A nanobody against Frigoribacterium immunity protein 51

An aspartate in a target loop sits at the heart of this site, where the starting nanobody meets it with a salt bridge, a main-chain hydrogen bond and close packing. The target is immunity protein 51 of a polymorphic toxin system from Frigoribacterium, or possibly one domain of it. All structures and binding effects here are computed rather than measured, and they may be mistaken.

Target sequence: MTTVEATVATIEAEGLDRFRYVIGDGHANEMDALVLTERDGVWTSFFTSERAAVMTTSIRTYENLSDALDDFLHLMRQRAELEVLMTRVRGSNSIAHEE

Starting nanobody (VHH), numbered sequentially rather than by an antibody scheme: EVQLVESGGRLVRTGGSLRLSCAASGFTVSTARMGWFRQAPGKEREVVAAINRASGTTWHADSVKGRFTISRDNAKNTVYLQMNSLKPEDTAVYYCAALTRYGSSINSADYWGQGTQVTVSS

Folding the sequences together gives this model.
């Protein structure tokens, strides 16, 4: 059974907490964050913008916390994969397409 | 009251070594996600190393991996950053940070030290 404590331990061990995130009583005051929160028995995840606004196209809902945490960790790992990809696109021997 | 006090920053030559210390009070370092950040003039503050609460497993940014090592001494309630093979680009103010609660990133650490200046000369 996945718990918040186990998920946080994994995020920290993999250095994924270099990406902003909030689990629990998160506020929209975190910018560029992955947020997991609960309302009325429903778990919801979403990304926030630079103005800490909910990015509505990113909203996911879950029936239980364990499934929410598994997907949350998956999403955090995807951020690390994207970071690696973005570094390669901007590398010295690659064409900087949008720069 | 939680306090973090960094020390050990100074001028060193390229290729030199330096050890920074972060003495913590008001909490136990092994219960917190601890990190070292740095901020160079005109740049954003960036995390360079972090250490896990329970296990003490460490993480280092790619830019310092193999050269810097975060560690802690639970008996002294102190976190260290061993910095080897220093380069001019390592010149920055170095900050110790503590995240004492679960469920947020080290970038949102709830306690920060005052910083210690590291200057690496050619």
């Amino acid at each position: 059974m996945t718990t918040v404590e186990a998920t946080v331990a994994t995020i920290e061990a993999e250095g994924l907490d270099r990406f902003r995130y909030v689990i629990g009583d998160g506020h929209a005051n975190e910018m560029d964050a992955l947020v997991l929160t609960e309302r009325d028995g429903v778990w919801t995840s979403f990304f926030t913008s630079e103005r800490a606004a909910v990015m509505t196209t990113s909203i996911r809902t879950y029936e239980n916390l364990s499934d929410a945490l598994d997907d949350f960790l998956h999403l955090m790992r995807q951020r690390a994969e994207l970071e690696v990809l973005m570094t390669r696109v901007r590398g010295s021997n690659s064409i900087a397409h949008e720069e | 009251e939680v306090q973090l006090v960094e020390s050990g920053g100074r001028l060193v030559r390229t290729g030199g070594s330096l050890r920074l210390s972060c003495a913590a009070s008001g909490f136990t370092v092994s219960t917190a996600r601890m990190g070292w950040f740095r901020q160079a003039p005109g740049k954003e503050r960036e995390v360079v190393a972090a250490i896990n609460r329970a296990s003490g497993t460490t993480w280092h940014a790619d830019s310092v991996k193999g050269r810097f090592t975060i560690s802690r001494d639970n008996a002294k309630n102190t976190v260290y950053l061993q910095m080897n093979s220093l380069k001019p680009e390592d010149t920055a103010v170095y900050y110790c940070a503590a995240l004492t609660r679960y469920g947020s990133s080290i970038n949102s650490a709830d306690y920060w030290g005052q910083g210690t200046q590291v200057t690496v000369s050619s």

That aspartate is Asp17, and its salt bridge is with the binder's Arg33 in CDR1. CDR2 lies over the target's helical Glu12 and Ala13 and the loop beyond, while framework Val47 touches target Arg18. CDR3 reaches from the helix to the target strand spanning Tyr21 to Ile23. Each trial makes one mutation in the binder and is compared with the parent, the best design so far.

The first trial, p.Ser104Trp, replaces a CDR3 serine whose backbone hydrogen-bonds to target Tyr21. The variant is a far poorer predicted binder. It has no reliable placement on the target, and I suspect an indole is too bulky so close to the strand.

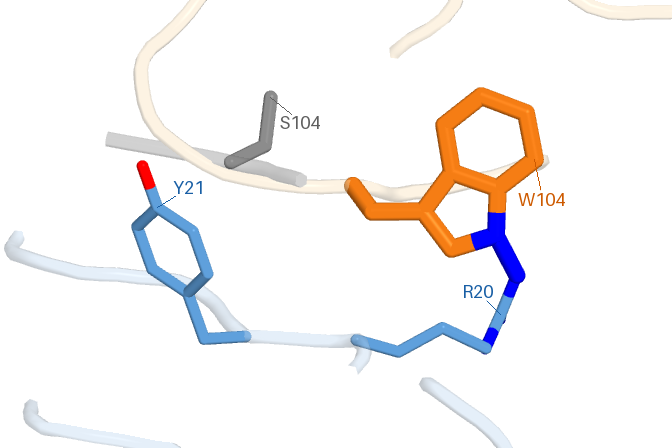
The p.Ser104Trp site, with the old side chain gray, the new one orange, and target Arg20 and Tyr21 blue. The close-ups each come from a single predicted structure, whose polar contacts are dashed; the text goes by what most predictions agree on, which may be fewer bonds.

Next door, p.Gly103Thr alters a glycine that pairs main chain to main chain with target Ile23. Predicted affinity is lower. No dependable bound structure emerges, but a branched side chain could hinder the close approach this pairing needs.

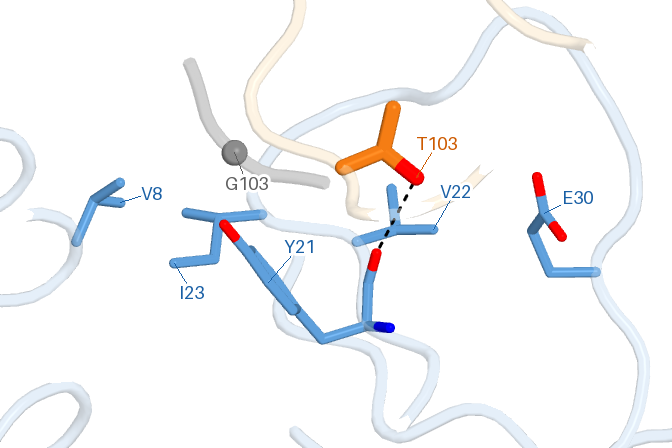
The p.Gly103Thr site with target Val8, Tyr21, Val22 and Ile23.

In p.Tyr102Met, the CDR3 ring resting on Glu5 and Val8 of the target helix gives way to a flexible thioether. This is predicted to boost binding, and the variant becomes the parent. Met102 keeps both partners, and binder Thr57 now touches target Ala13. The slimmer side chain may fit the helix more easily and let CDR2 settle closer.

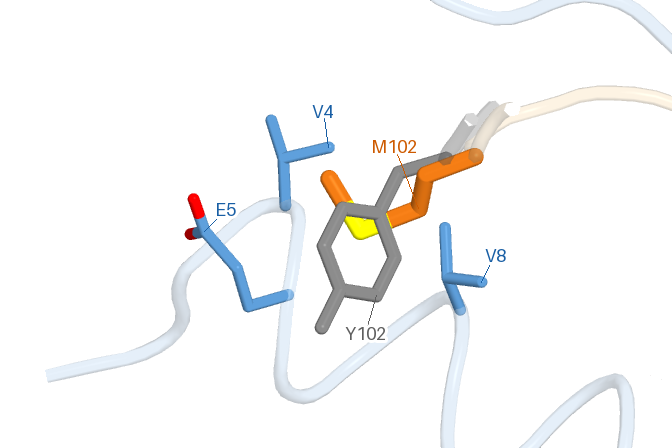
The p.Tyr102Met site with target Val4, Glu5 and Val8.

On this parent, p.Gly103Ile puts a branched hydrocarbon on the glycine paired with target Ile23. Predicted affinity is much lower. The complex cannot be modelled with confidence, and crowding probably outweighs any hydrophobic gain.

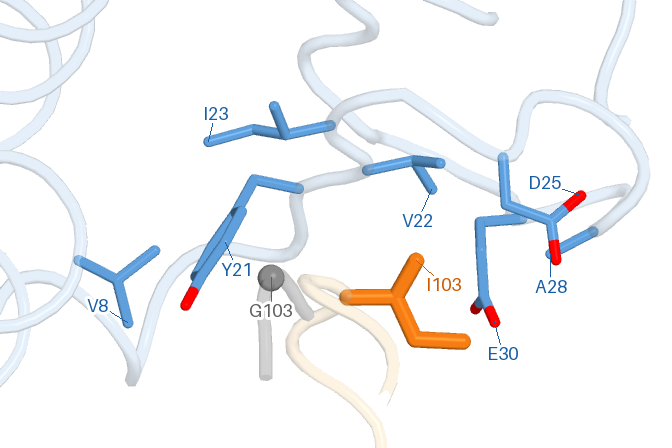
The p.Gly103Ile site with target residues including Val8, Tyr21 and Ile23.

With p.Gly103Met, the same backbone partner of target Ile23 receives an unbranched side chain. The result is a far poorer predicted binder, with no trustworthy pose. Since methionine is flexible, the trouble seems to go beyond branching to bulk itself.

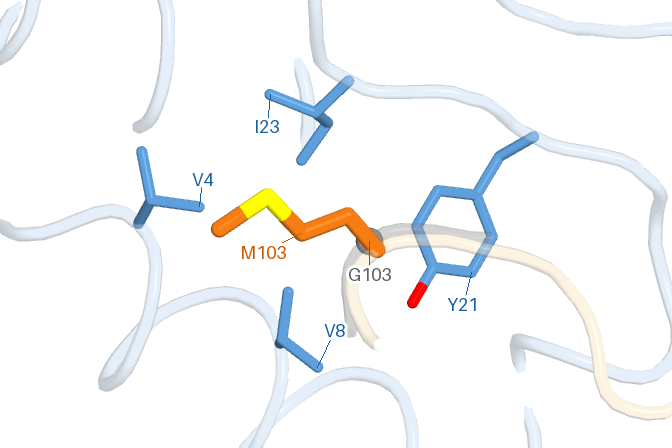
The p.Gly103Met site with target Val4, Val8, Tyr21 and Ile23.

Over in CDR2, p.Trp59Met exchanges the indole that covers target Glu14, Gly15 and Arg18 in the parent. The mutation is predicted to diminish binding greatly and leaves the binding mode uncertain. A target glycine exposes backbone on which a broad ring can lie, and methionine probably cannot cover that surface.

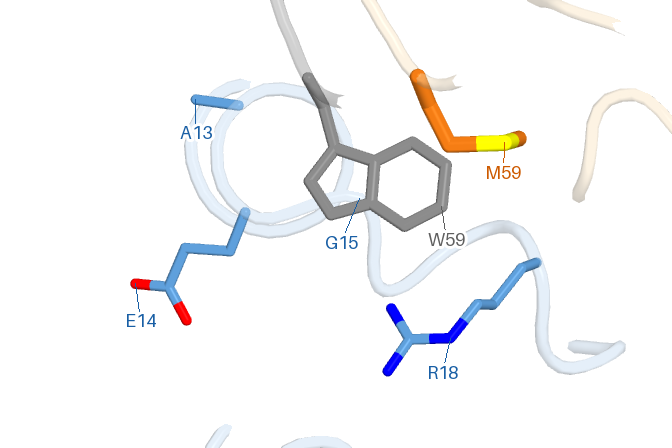
The p.Trp59Met site with target Ala13, Glu14, Gly15 and Arg18.

The mutation p.Asn52Glu puts an acid in place of a CDR2 amide that rests against target Glu12. Predicted affinity is essentially unchanged, so the parent stays. Glu52 touches both Glu12 and Ala13 but brings its negative charge near that of Glu12, and the added packing and the repulsion may cancel.

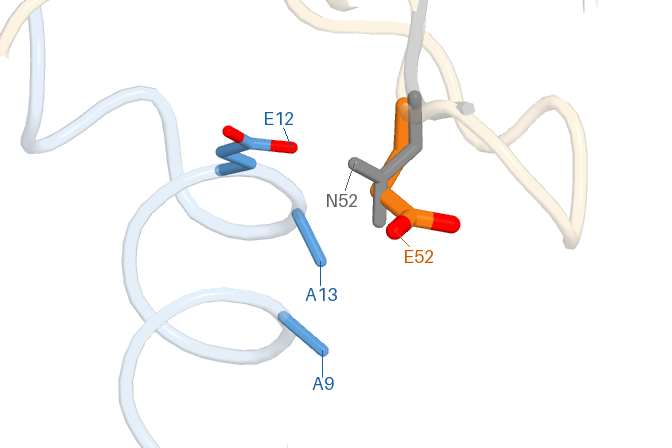
The p.Asn52Glu site with target Ala9, Glu12 and Ala13.

Back in CDR3, p.Ser108Glu replaces a serine hydrogen-bonded to target Glu30. The variant is a comparable predicted binder and is not kept. Glu108 forms a salt bridge with target Arg20 but sits near the like-charged Glu30, and binder Ser105 loses its main-chain bond to target Tyr21. These costs plausibly offset the new ion pair.

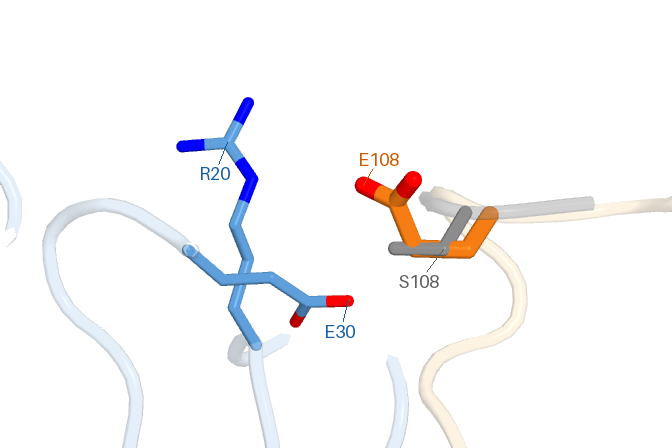
The p.Ser108Glu site with target Arg20 and Glu30.

In p.Met102His, an imidazole takes over from the methionine lying on target Glu5 and Val8. Predicted affinity is far lower, and no convincing complex results. Both tyrosine and methionine are accommodated here, so histidine may be too polar for the patch around Val8.

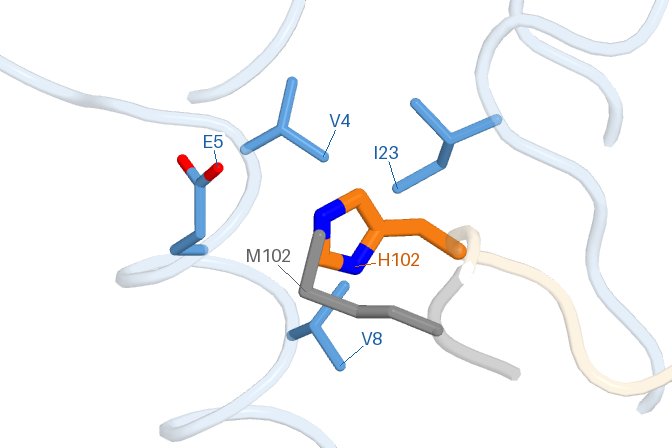
The p.Met102His site with target Val4, Glu5, Val8 and Ile23.

The CDR2 arginine that forms a salt bridge with target Glu12 is changed by p.Arg53Tyr. This gives a much poorer predicted binder. Its position on the target is unresolved, but a neutral phenol cannot supply the ion pair, which is the likely cost.

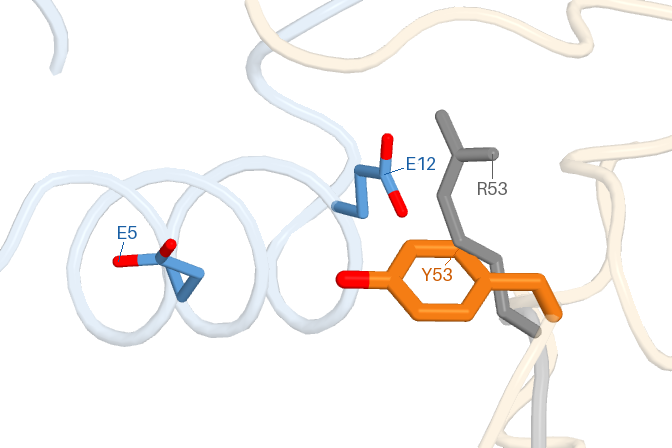
The p.Arg53Tyr site with target Glu5 and Glu12.

With p.Gly103Val, a compact hydrophobic residue replaces the glycine bonded to the backbone of target Ile23. The mutation is predicted to diminish binding sharply, again without a reliable pose. Taken with threonine, isoleucine and methionine, it suggests either little room or a backbone conformation that favors glycine.

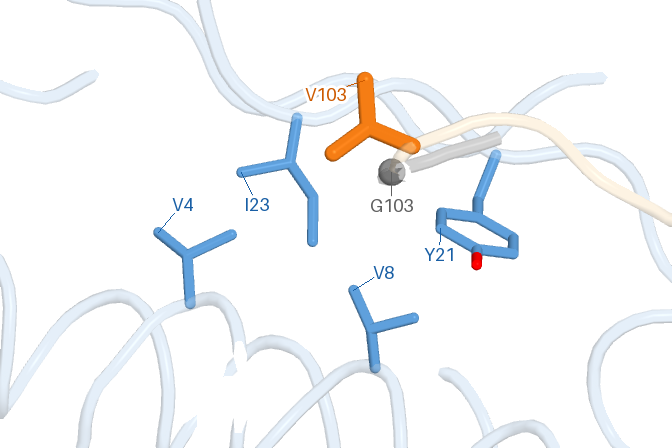
The p.Gly103Val site with target Val4, Val8, Tyr21 and Ile23.

The mutation p.Ile106Arg changes a CDR3 residue that lies against target Asp17 and shares a main-chain hydrogen bond with it. Predicted affinity is much lower, and the model offers no dependable contacts. Although the charges look complementary, Asp17 already pairs with binder Arg33, so another arginine might crowd that arrangement while giving up isoleucine's packing.

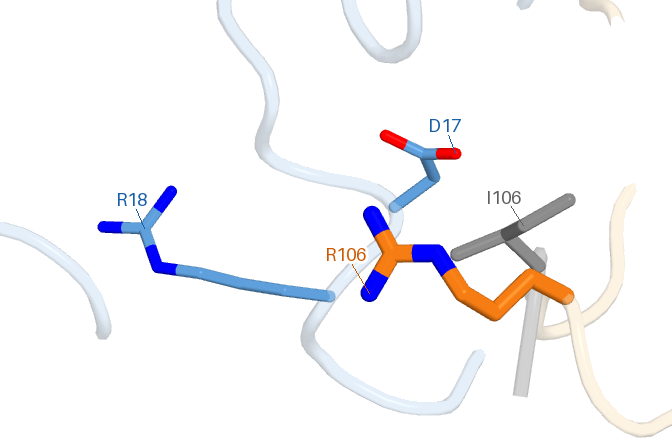
The p.Ile106Arg site with target Asp17 and Arg18.

One residue along, p.Asn107Arg replaces an asparagine that hydrogen-bonds to the backbone of target Arg18. The variant is a better predicted binder and becomes the parent, with Met102 retained. Arg107 trades that bond for packing against target Arg18 and Arg20, despite the nearby positive charge of Arg20. Arginines can stack and lie alongside one another, and that contact may outweigh the repulsion.

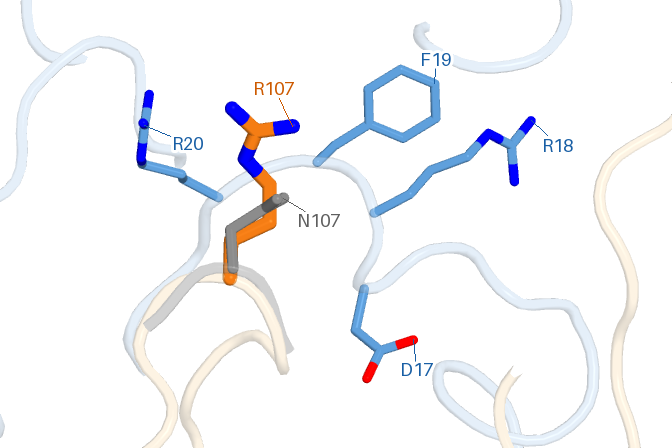
The p.Asn107Arg site with target Asp17, Arg18, Phe19 and Arg20.

Next, p.Trp59Asp replaces the indole that covers target Glu14, Gly15 and Arg18 and, in this parent, also hydrogen-bonds to the Glu14 backbone. Predicted affinity is far lower, with no well-defined docking. As with methionine, losing the broad ring is the simplest explanation, and any attraction to Arg18 apparently cannot make up for it.

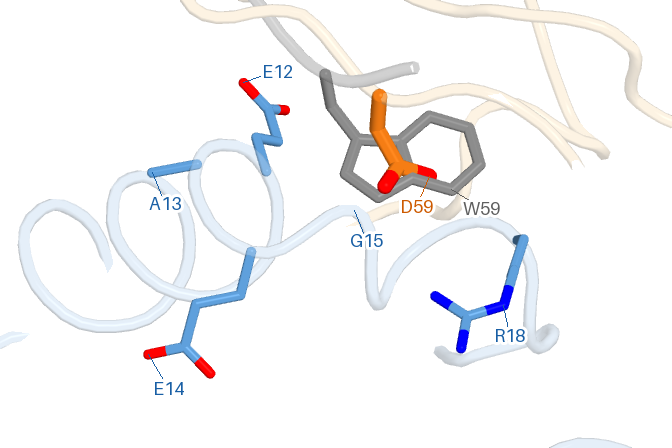
The p.Trp59Asp site with target residues including Glu14, Gly15 and Arg18.

In p.Asn52Thr, the asparagine against target Glu12 becomes a small, branched alcohol. This is predicted to boost binding, and Thr52 joins Met102 and Arg107 in the parent. It touches target Ala13 as well as Glu12. Glutamate reaches the same pair, so threonine's advantage may be that it does so without a negative charge.

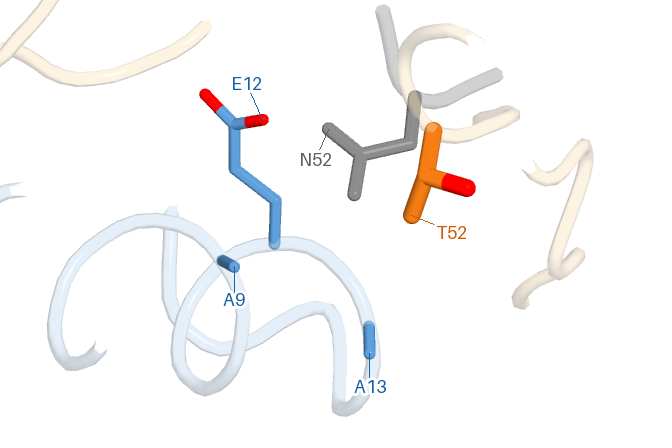
The p.Asn52Thr site with target Ala9, Glu12 and Ala13.

The mutation p.Arg53Lys puts an amine in place of the guanidinium paired with target Glu12. The variant is a poorer predicted binder. Lys53 makes no lasting contact with the target, although binder Arg107 gains a hydrogen bond to the backbone of target Arg18. Positive charge alone seems insufficient without arginine's reach and forked geometry.

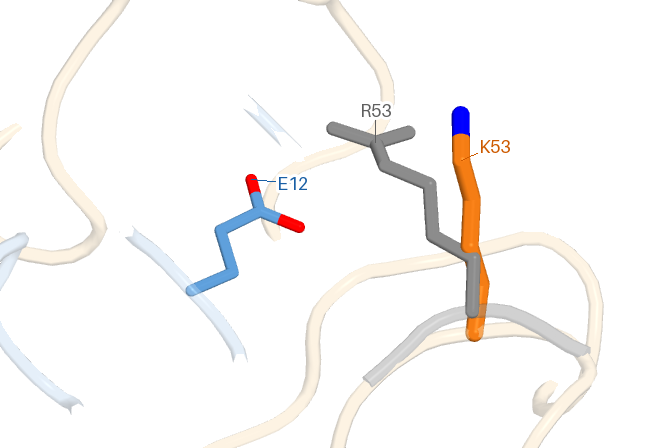
The p.Arg53Lys site with target Glu12.

Also in CDR2, p.Thr57Met lengthens the side chain touching target Ala13. Predicted affinity is much lower. Met57 still touches Ala13, but a hydrogen bond from the backbone of binder Ile106 to target Asp17 disappears. The larger residue may shift the binder, though the local contacts do not explain so large a drop.

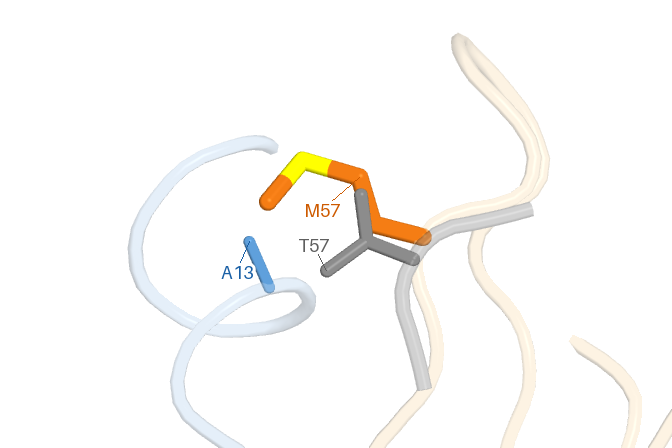
The p.Thr57Met site with target Ala13.

With p.Ser105Ala, the hydroxyl comes off a CDR3 serine that hydrogen-bonds to the target's Asp17 backbone and nestles among Asp17, Arg20 and Tyr21. The mutation is predicted to diminish binding greatly. No credible pose is found, and since alanine should fit the space, the missing hydrogen bond is the probable cause.

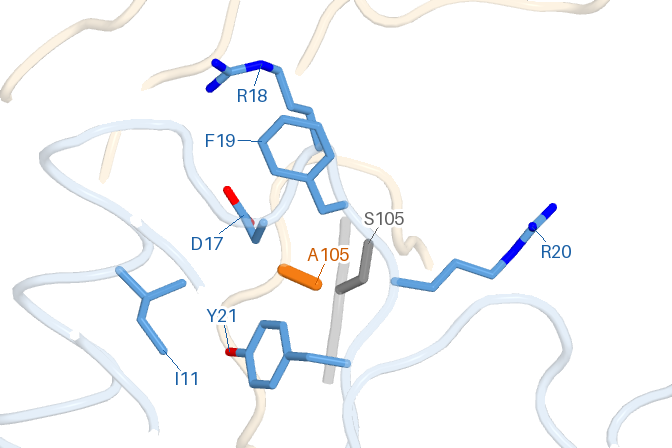
The p.Ser105Ala variant laid onto the parent's pose, with target residues including Asp17, Arg20 and Tyr21.

In p.Arg53His, an imidazole replaces the arginine salt-bridged to target Glu12. Predicted affinity is lower. His53 only grazes Glu12, while binder Thr52 gains a hydrogen bond to Glu12 and loses contact with target Ala13. Binder Trp59 and Arg107 gain bonds to the backbones of target Glu14 and Arg18 respectively, but these apparently do not compensate for the lost ion pair.

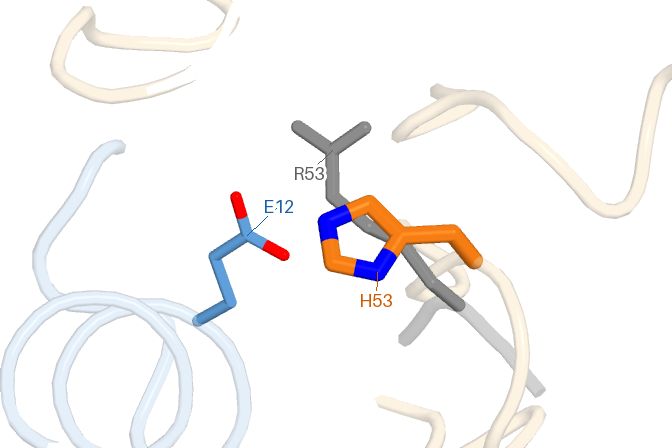
The p.Arg53His site with target Glu12.

The best design overall is p.Asn52Thr + p.Tyr102Met + p.Asn107Arg. It is a far better predicted binder than the starting nanobody, and its interface is modelled with moderate confidence.

Final sequence: EVQLVESGGRLVRTGGSLRLSCAASGFTVSTARMGWFRQAPGKEREVVAAITRASGTTWHADSVKGRFTISRDNAKNTVYLQMNSLKPEDTAVYYCAALTRMGSSIRSADYWGQGTQVTVSS

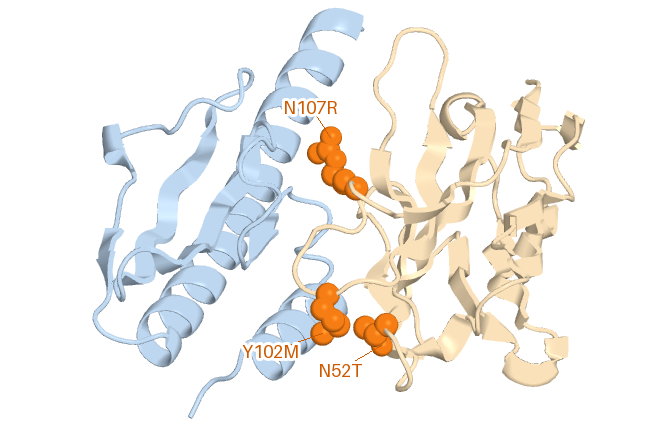
The whole final complex, with the target pale blue, the binder pale orange, and the side chains that differ from the start as orange spheres.

Against this target, the predictions favor a CDR3 that lies close along the strand and the Asp17 loop, using its backbone for hydrogen bonds. That means glycine at binder position 103, a small residue such as serine at 104, a hydroxyl at 105 and isoleucine's packing at 106. They also favor arginine at 53 for target Glu12 and a broad indole at 59 over target Gly15. Binder Arg33 and Val47 keep their contacts in the final model, though neither is tested by mutation.

Around that core, the predictions prefer a flexible hydrophobic side chain at binder position 102, compact neutral threonines at 52 and 57, and an arginine at 107 lying along target Arg18 and Arg20. Glutamate at 52 or 108 brings no predicted gain beside the target's own acids. What they suggest avoiding is added bulk at 57, 103 or 104, histidine at 102, arginine at 106, and even conservative replacements of Arg53 or Ser105.